A binder at this site on the type II toxin-antitoxin RelE/ParE family toxin from Pseudomonadota faced a mixed surface. Charged and amide side chains, which are costly to bury without hydrogen-bond partners, lay among hydrophobic ones that needed close-fitting cover.

Target sequence: MIRSFGDAWTKRLFDDEVVKRFQGIARPAKRKLEGLNAAHRLNDLAVPPSNRLERLQGRLKDFHSIRVNGQWRIIFRWIEGEPHEVQLLDHHR

Starting nanobody: QVQLVESGGGLVQAGGSLRLSCTASGYSISFLAMAWYRQAPGKERELVAAILTKGVTYYADSVKGRFTISRDNTKNTVSLQMDSLKPEDTAVYYCNAIDIDEGTFEIRIFWGQGTQVTVSS

Backbone model:
Amino acid sequence: MIRSFGDAWTKRLFDDEVVKRFQGIARPAKRKLEGLNAAHRLNDLAVPPSNRLERLQGRLKDFHSIRVNGQWRIIFRWIEGEPHEVQLLDHHR
Amino acid sequence: QVQLVESGGGLVQAGGSLRLSCTASGYSISFLAMAWYRQAPGKERELVAAILTKGVTYYADSVKGRFTISRDNTKNTVSLQMDSLKPEDTAVYYCNAIDIDEGTFEIRIFWGQGTQVTVSS
Repeated sequence: MIRSFGDAWTKRLFDDEVVKRFQGIARPAKRKLEGLNAAHRLNDLAVPPSNRLERLQGRLKDFHSIRVNGQWRIIFRWIEGEPHEVQLLDHHR
Repeated sequence: QVQLVESGGGLVQAGGSLRLSCTASGYSISFLAMAWYRQAPGKERELVAAILTKGVTYYADSVKGRFTISRDNTKNTVSLQMDSLKPEDTAVYYCNAIDIDEGTFEIRIFWGQGTQVTVSS
């Protein structure tokens, strides 16, 4: 179950609010957030393989990511079997 | 190491049913996301169905309502019930498991040998 969000826009999207910056990807991003909310182990997030689950490097080394598409991804910390600081990010930012 | 052994494939007429079974050894599937994939000649391997560690399921759109994935953690087995089979379901079906060490993020992916399913019209 998602325990926290890293920004207000991602939380609003998860709560089914319209978020203008996420127009065009809201439905697939919401579906990925629902999958993250239902996960109990990291290997649950390796399915489907299009998630491309990975651990990030550098300043985000404590984060994991799953892809929404080629441009957008969701990053999160995995703490005690639950996702924290969940953020939907534009890969090009 | 996880070893996956598949059974239940075969030849069936369109509209018929088959039940695939995959038994794991060397590790408990209770900690694993389990899946069935299929690969038809000349096509890429594709996800058919998955069942997560706590029983959440996913299905490809082409099989929804016809296929049912299930797990039995006490028998260390995952199954795929395939009903209303179509010639388009003809493929080699593979059992898949993924194990991720949450401390080190080591990813290990396990595949069965594959079992042929052939659906004649």

Every structure and outcome here came from predictions of the interface, with no experiment behind it. Residues are numbered sequentially along each chain, not by an antibody scheme. Each step was built on and compared with the baseline, the best design up to that point.

## Step 1: Phe31 and Thr104

With glutamine in place of Phe31 and serine in place of Thr104, the binder was predicted to bind more readily, and both mutations entered the baseline. In CDR1, Gln31 still lay against target Arg41 and kept the backbone hydrogen bond to target Asn43, though not that to Arg41. In CDR3, residue 104 only grazed target Arg55 either way. The gain may have arisen elsewhere: binder Glu102 formed a salt bridge with Arg41, and binder Gly103 a backbone hydrogen bond to Arg55.

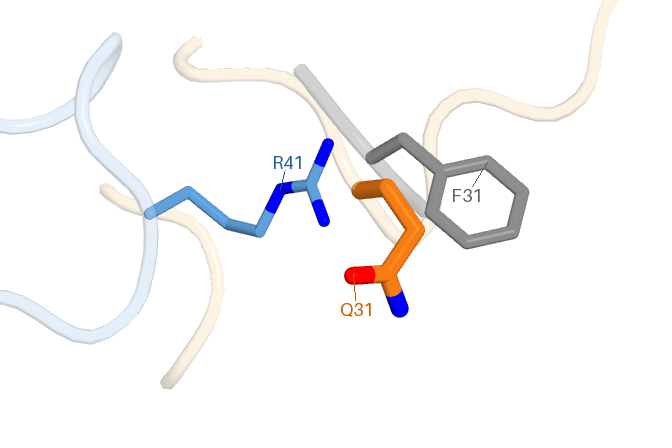
Glutamine (new side chain, orange) in place of Phe31 (old side chain, gray), with target Arg41 (blue). Only one of the repeated predictions is pictured each time, with dashes for its possible hydrogen bonds; the text goes by what most predictions agree on, which may be fewer bonds.

## Step 2: Leu32 and Thr53

Set against the baseline, the variant with isoleucine in place of Leu32 and aspartate in place of Thr53 was far inferior in predicted binding. Leu32 had only brushed target Asn43, whereas Thr53 in CDR2 had nestled against target Arg41 and Asp44, hydrogen bonding to the latter through both side chain and backbone. No reliable pose emerged, but a carboxylate facing Asp44 would plausibly be repelled.

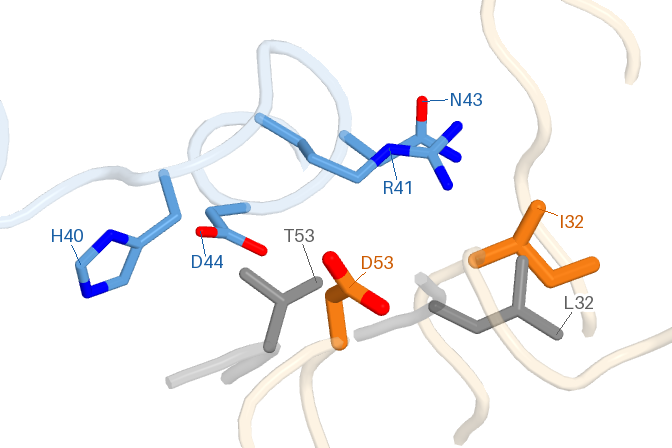
Aspartate in place of Thr53 and isoleucine in place of Leu32, with target His40, Arg41, Asn43 and Asp44.

## Step 3: Thr53 and Lys54

Modelling serine in place of Thr53 and glycine in place of Lys54 suggested poorer binding. Serine preserved the hydrogen bonds to target Asp44 but lost threonine's snug fit against it and target Arg41. Glycine gave up most of lysine's contact with target His40. Either loss could have mattered.

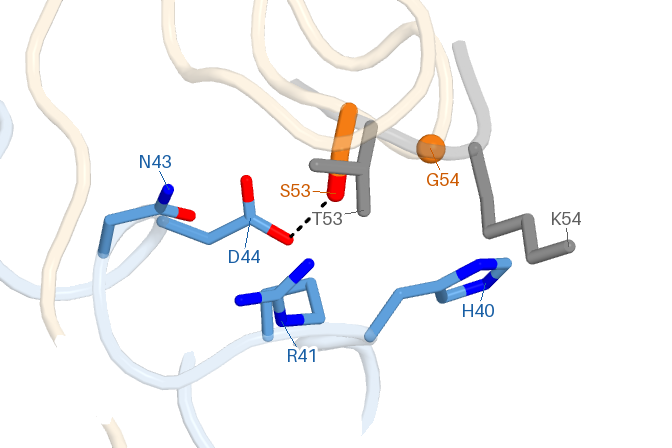
Serine in place of Thr53 and glycine in place of Lys54, with target His40, Arg41 and Asp44.

## Step 4: Leu32 and Thr53

As a result of asparagine in place of Leu32 and valine in place of Thr53, predicted affinity fell. Asn32 gained a hydrogen bond to target Asn43, while the backbone bond from binder Gln31 switched from Asn43 to target Arg41. Valine, shaped like threonine, fitted against target His40, Arg41 and Asp44 but offered Asp44 no hydroxyl, a likely cost.

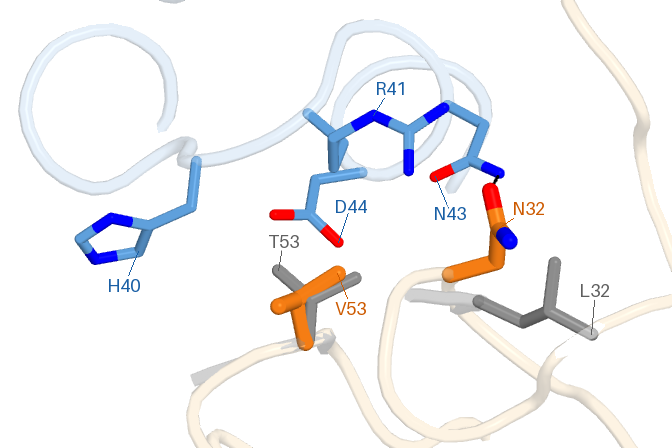
Valine in place of Thr53 and asparagine in place of Leu32, with target His40, Arg41, Asn43 and Asp44.

## Step 5: Thr53 and Asp99

In the predictions, asparagine in place of Thr53 with lysine in place of Asp99 appeared to compromise binding severely. Asp99 in CDR3 had scarcely met target Asn43. The complex was too uncertain to interpret, leaving both the charge reversal and disruption of threonine's bonds to target Asp44 as candidates.

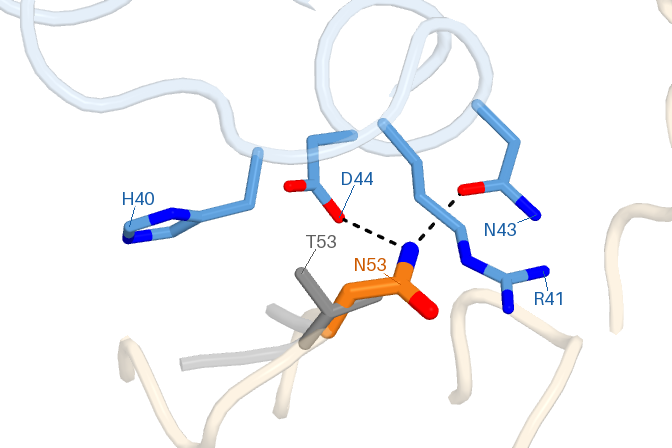
Asparagine in place of Thr53, with target His40, Arg41, Asn43 and Asp44.

## Step 6: Thr53

With tryptophan in place of Thr53, computed affinity moved sharply downward, and the binder could not be placed with confidence. The indole was probably too bulky for threonine's niche against target Arg41 and Asp44.

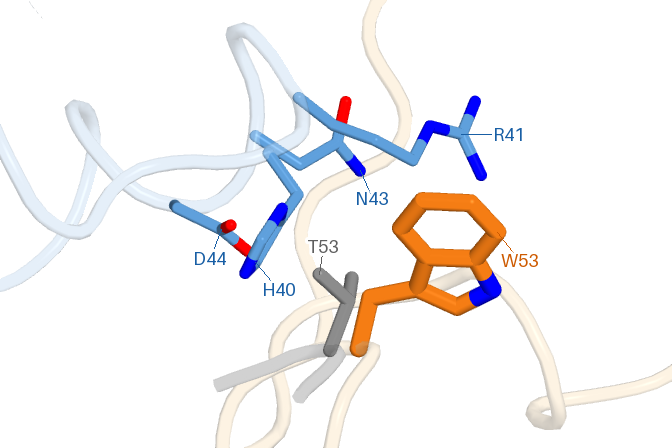
Tryptophan in place of Thr53, with target His40, Arg41, Asn43 and Asp44.

## Step 7: Lys54

Carrying arginine in place of Lys54, the binder was expected to bind about as before, so lysine stayed. Arginine still leaned on target His40 and added a hydrogen bond to it, perhaps worth little against competing water.

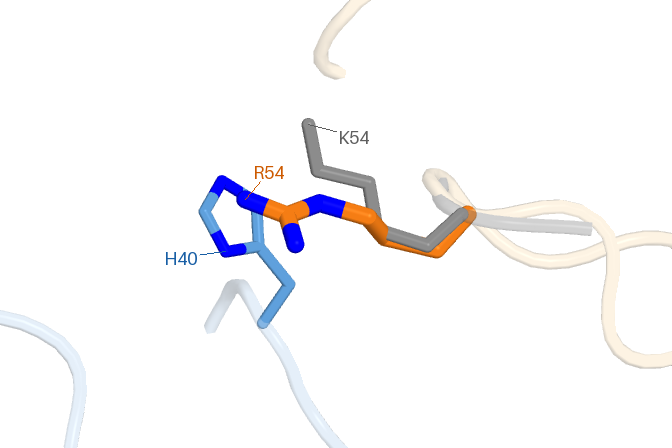
Arginine in place of Lys54, with target His40.

## Step 8: Leu32 and Phe105

The variant with isoleucine in place of Leu32 and valine in place of Phe105 was far inferior to the baseline in modelled binding, and gave no trustworthy pose. Phe105 in CDR3 had spanned target Leu42, Leu53, Glu54, Arg55 and His64. Valine probably could not fill that space, although Ile32 was never tested alone and may have contributed.

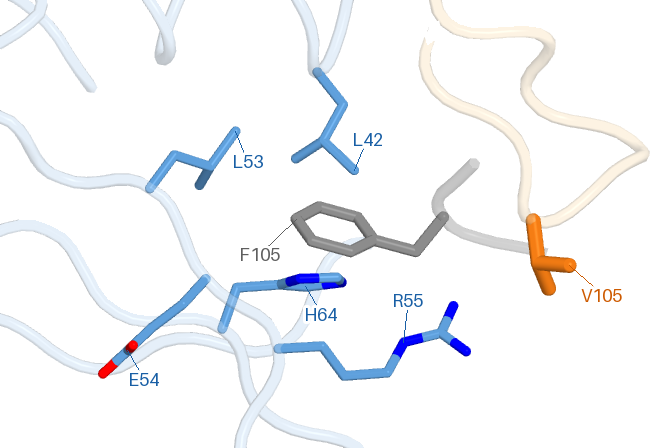
Valine in place of Phe105, laid onto the earlier design's pose, with target Leu42, Leu53, Glu54, Arg55 and His64.

## Step 9: Val56 and Gly103

Modelling alanine in place of Val56 and proline in place of Gly103 suggested better binding, and both were kept. Residue 56 in CDR2 lost a faint contact with target Ala38, and Pro103 merely skimmed target Arg55, where glycine had made a backbone hydrogen bond. These contacts did not explain the gain, though proline may have stiffened CDR3 usefully.

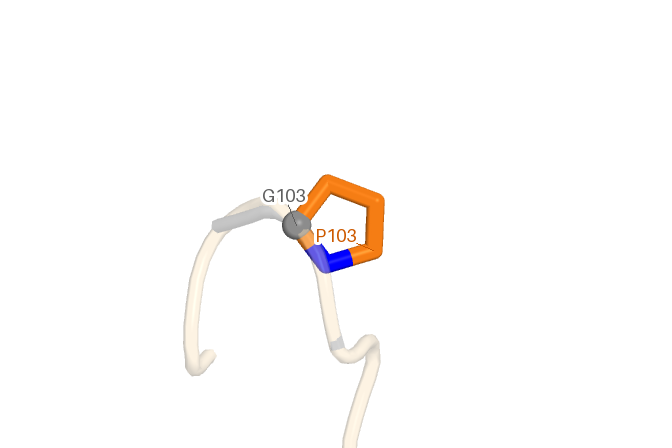
Proline in place of Gly103, with no target residue near enough to draw.

## Step 10: Gln31 and Tyr58

With methionine in place of Gln31 and tryptophan in place of Tyr58, predicted affinity was neither clearly gained nor lost, and the baseline stood. Methionine traded glutamine's hydrogen bond to target Arg41 for close contact and a backbone bond, apparently an even exchange. Neither ring at CDR2 position 58 engaged the target consistently.

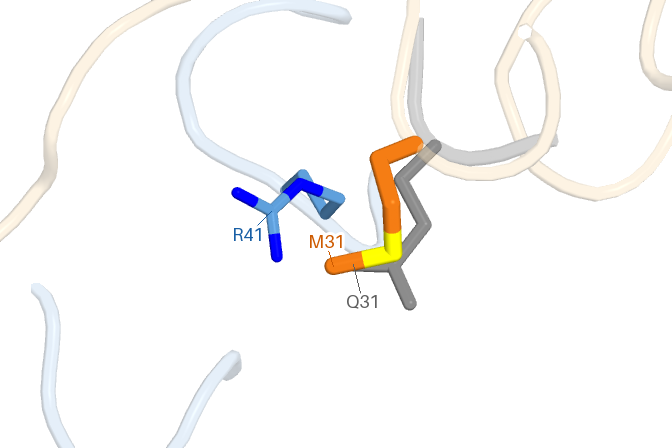
Methionine in place of Gln31, with target Arg41.

## Step 11: Gln31 and Leu52

Arginine in place of Gln31 with lysine in place of Leu52 appeared to compromise predicted binding. Arg31 brought a positive charge close to target Arg41, while Lys52 in CDR2 kept leucine's contact with target Asp44 but lost target Val47. Repulsion and reduced hydrophobic cover were both plausible causes.

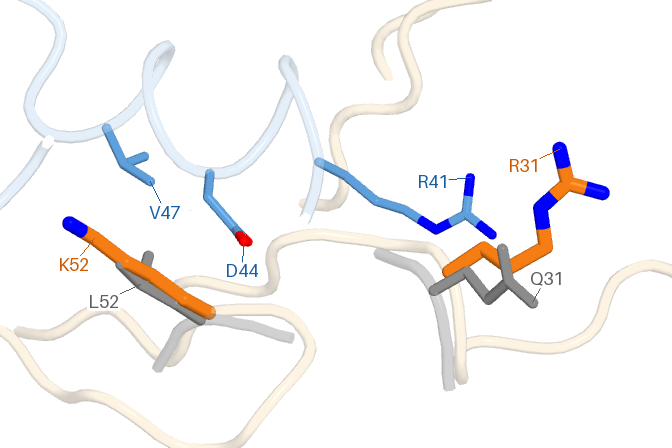
Arginine in place of Gln31 and lysine in place of Leu52, with target Arg41, Asp44 and Val47.

## Step 12: Ala33 and Ser104

With arginine in place of Ala33 and threonine in place of Ser104, computed affinity dropped steeply. Ala33 in CDR1 had rested on target Asn43, and arginine also reached target Val47. Thr104 lacked the backbone hydrogen bond that serine by then made to target Arg55. The contacts hardly explained so large a fall, though burying a long, charged side chain may have been costly.

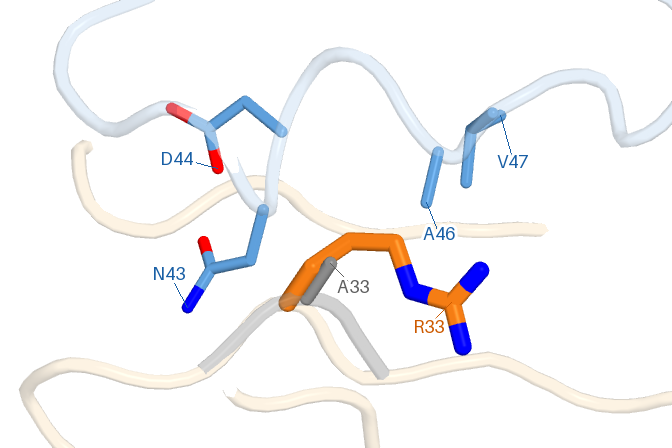
Arginine in place of Ala33, with target Asn43, Asp44, Ala46 and Val47.

## Step 13: Leu52 and Glu102

Given tyrosine in place of Leu52 and threonine in place of Glu102, the binder was predicted to bind less readily. Tyrosine added a hydrogen bond to the backbone of target Val47. The shorter threonine, however, lost glutamate's hydrogen bonds to target Trp78 and the backbone of target Leu42, which probably outweighed it.

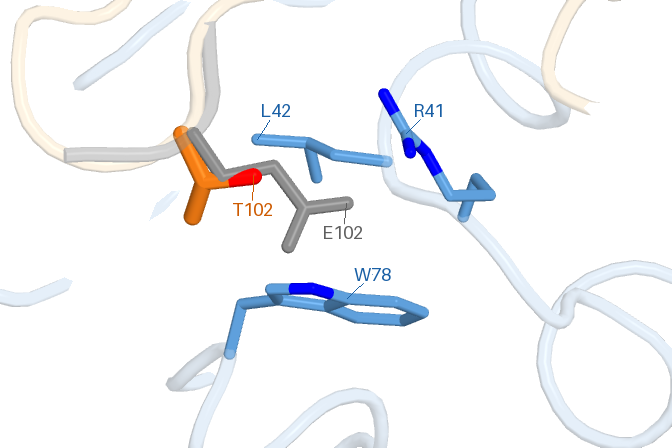
Threonine in place of Glu102, with target Arg41, Leu42 and Trp78.

## Step 14: Ile100

Compared with the baseline, arginine in place of Ile100 gave far inferior predicted binding and no dependable pose. This CDR3 isoleucine had covered target Leu42 and Asn43, a spot presumably ill suited to a long, charged side chain.

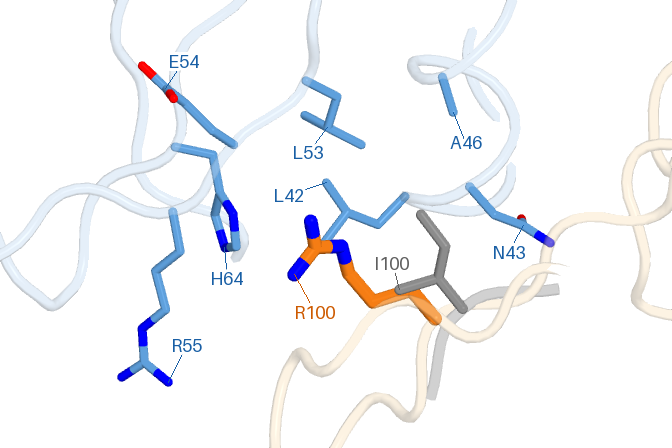
Arginine in place of Ile100, with target residues including Leu42, Asn43 and Ala46.

## Step 15: Ala33

Modelling threonine in place of Ala33 suggested better binding, and it joined the baseline. Where alanine had simply touched target Asn43, threonine hydrogen bonded to the side chains and backbones of target Asn43 and Asp44 and reached target Val47. A compact hydroxyl-bearing residue seemed to satisfy these polar groups without crowding them. Nearby, binder Leu47 met target Pro49, binder Ala50 met Val47, and a backbone bond to Asn43 passed from binder Ile98 to Ile100.

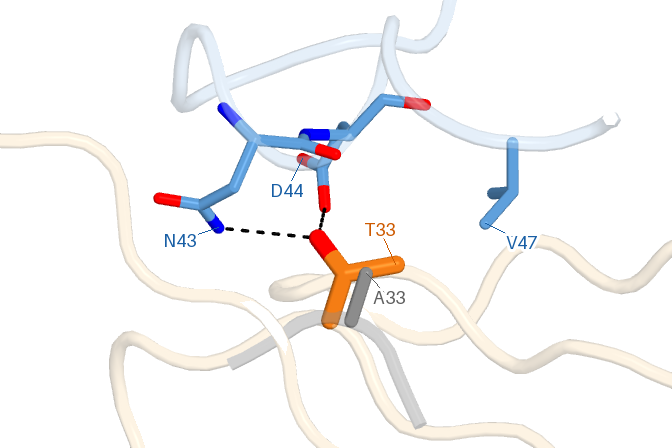
Threonine in place of Ala33, with target Asn43, Asp44 and Val47.

## Step 16: Thr53 and Glu102

As a result of tyrosine in place of Thr53 and methionine in place of Glu102, much predicted affinity was lost, and the pose was unresolved. Tyrosine probably crowded target Asp44, and methionine could not supply glutamate's hydrogen bonds or its salt bridge with target Arg41.

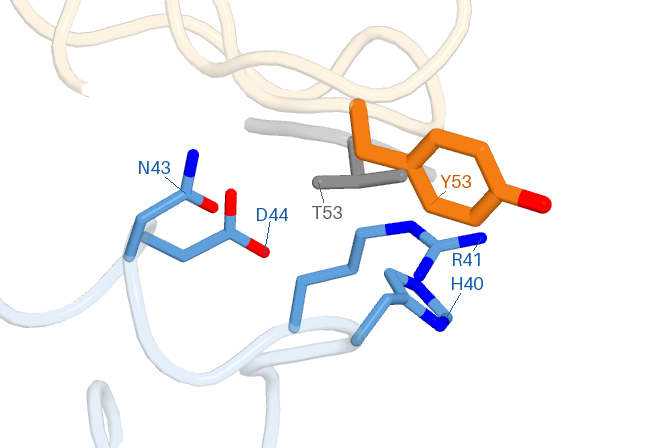
Tyrosine in place of Thr53, with target His40, Arg41, Asn43 and Asp44.

## The resulting design

The best design came from step 15 and carried Gln31, Thr33, Ala56, Pro103 and Ser104. It was predicted to bind far better than the start, with a confidently modelled interface.

Final sequence: QVQLVESGGGLVQAGGSLRLSCTASGYSISQLTMAWYRQAPGKERELVAAILTKGATYYADSVKGRFTISRDNTKNTVSLQMDSLKPEDTAVYYCNAIDIDEPSFEIRIFWGQGTQVTVSS

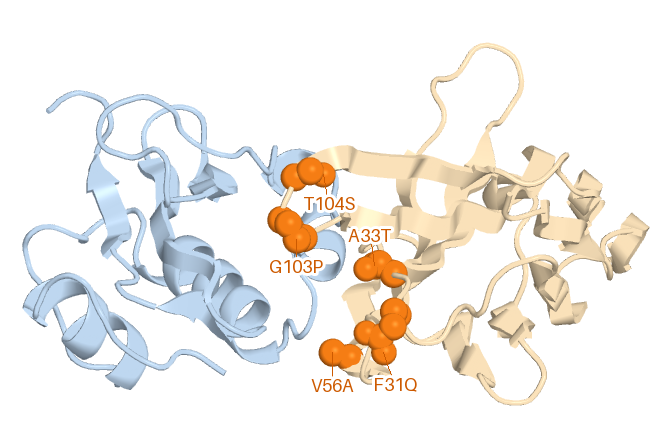
The final complex, with the target pale blue, the binder pale orange and side chains differing from the start as orange spheres.

The predictions favored compact hydrogen-bonding side chains around target Asn43 and Asp44, specifically threonine at binder positions 33 and 53. Opposite target Arg41, they accepted neutral glutamine or methionine at 31. In CDR3, they favored hydrophobic Ile100 and aromatic Phe105 over target Leu42, with Glu102 reaching target Arg41, Trp78 and the Leu42 backbone. Framework Tyr37 and Leu47 covered target Pro49 but were never varied.

The clearest things to avoid were tryptophan at 53 and arginine at 100, each tested alone. Paired mutations also argued, less directly, against other replacements for Thr53, positive charge at 31, 33 or 52, and shorter side chains at 102 or 105.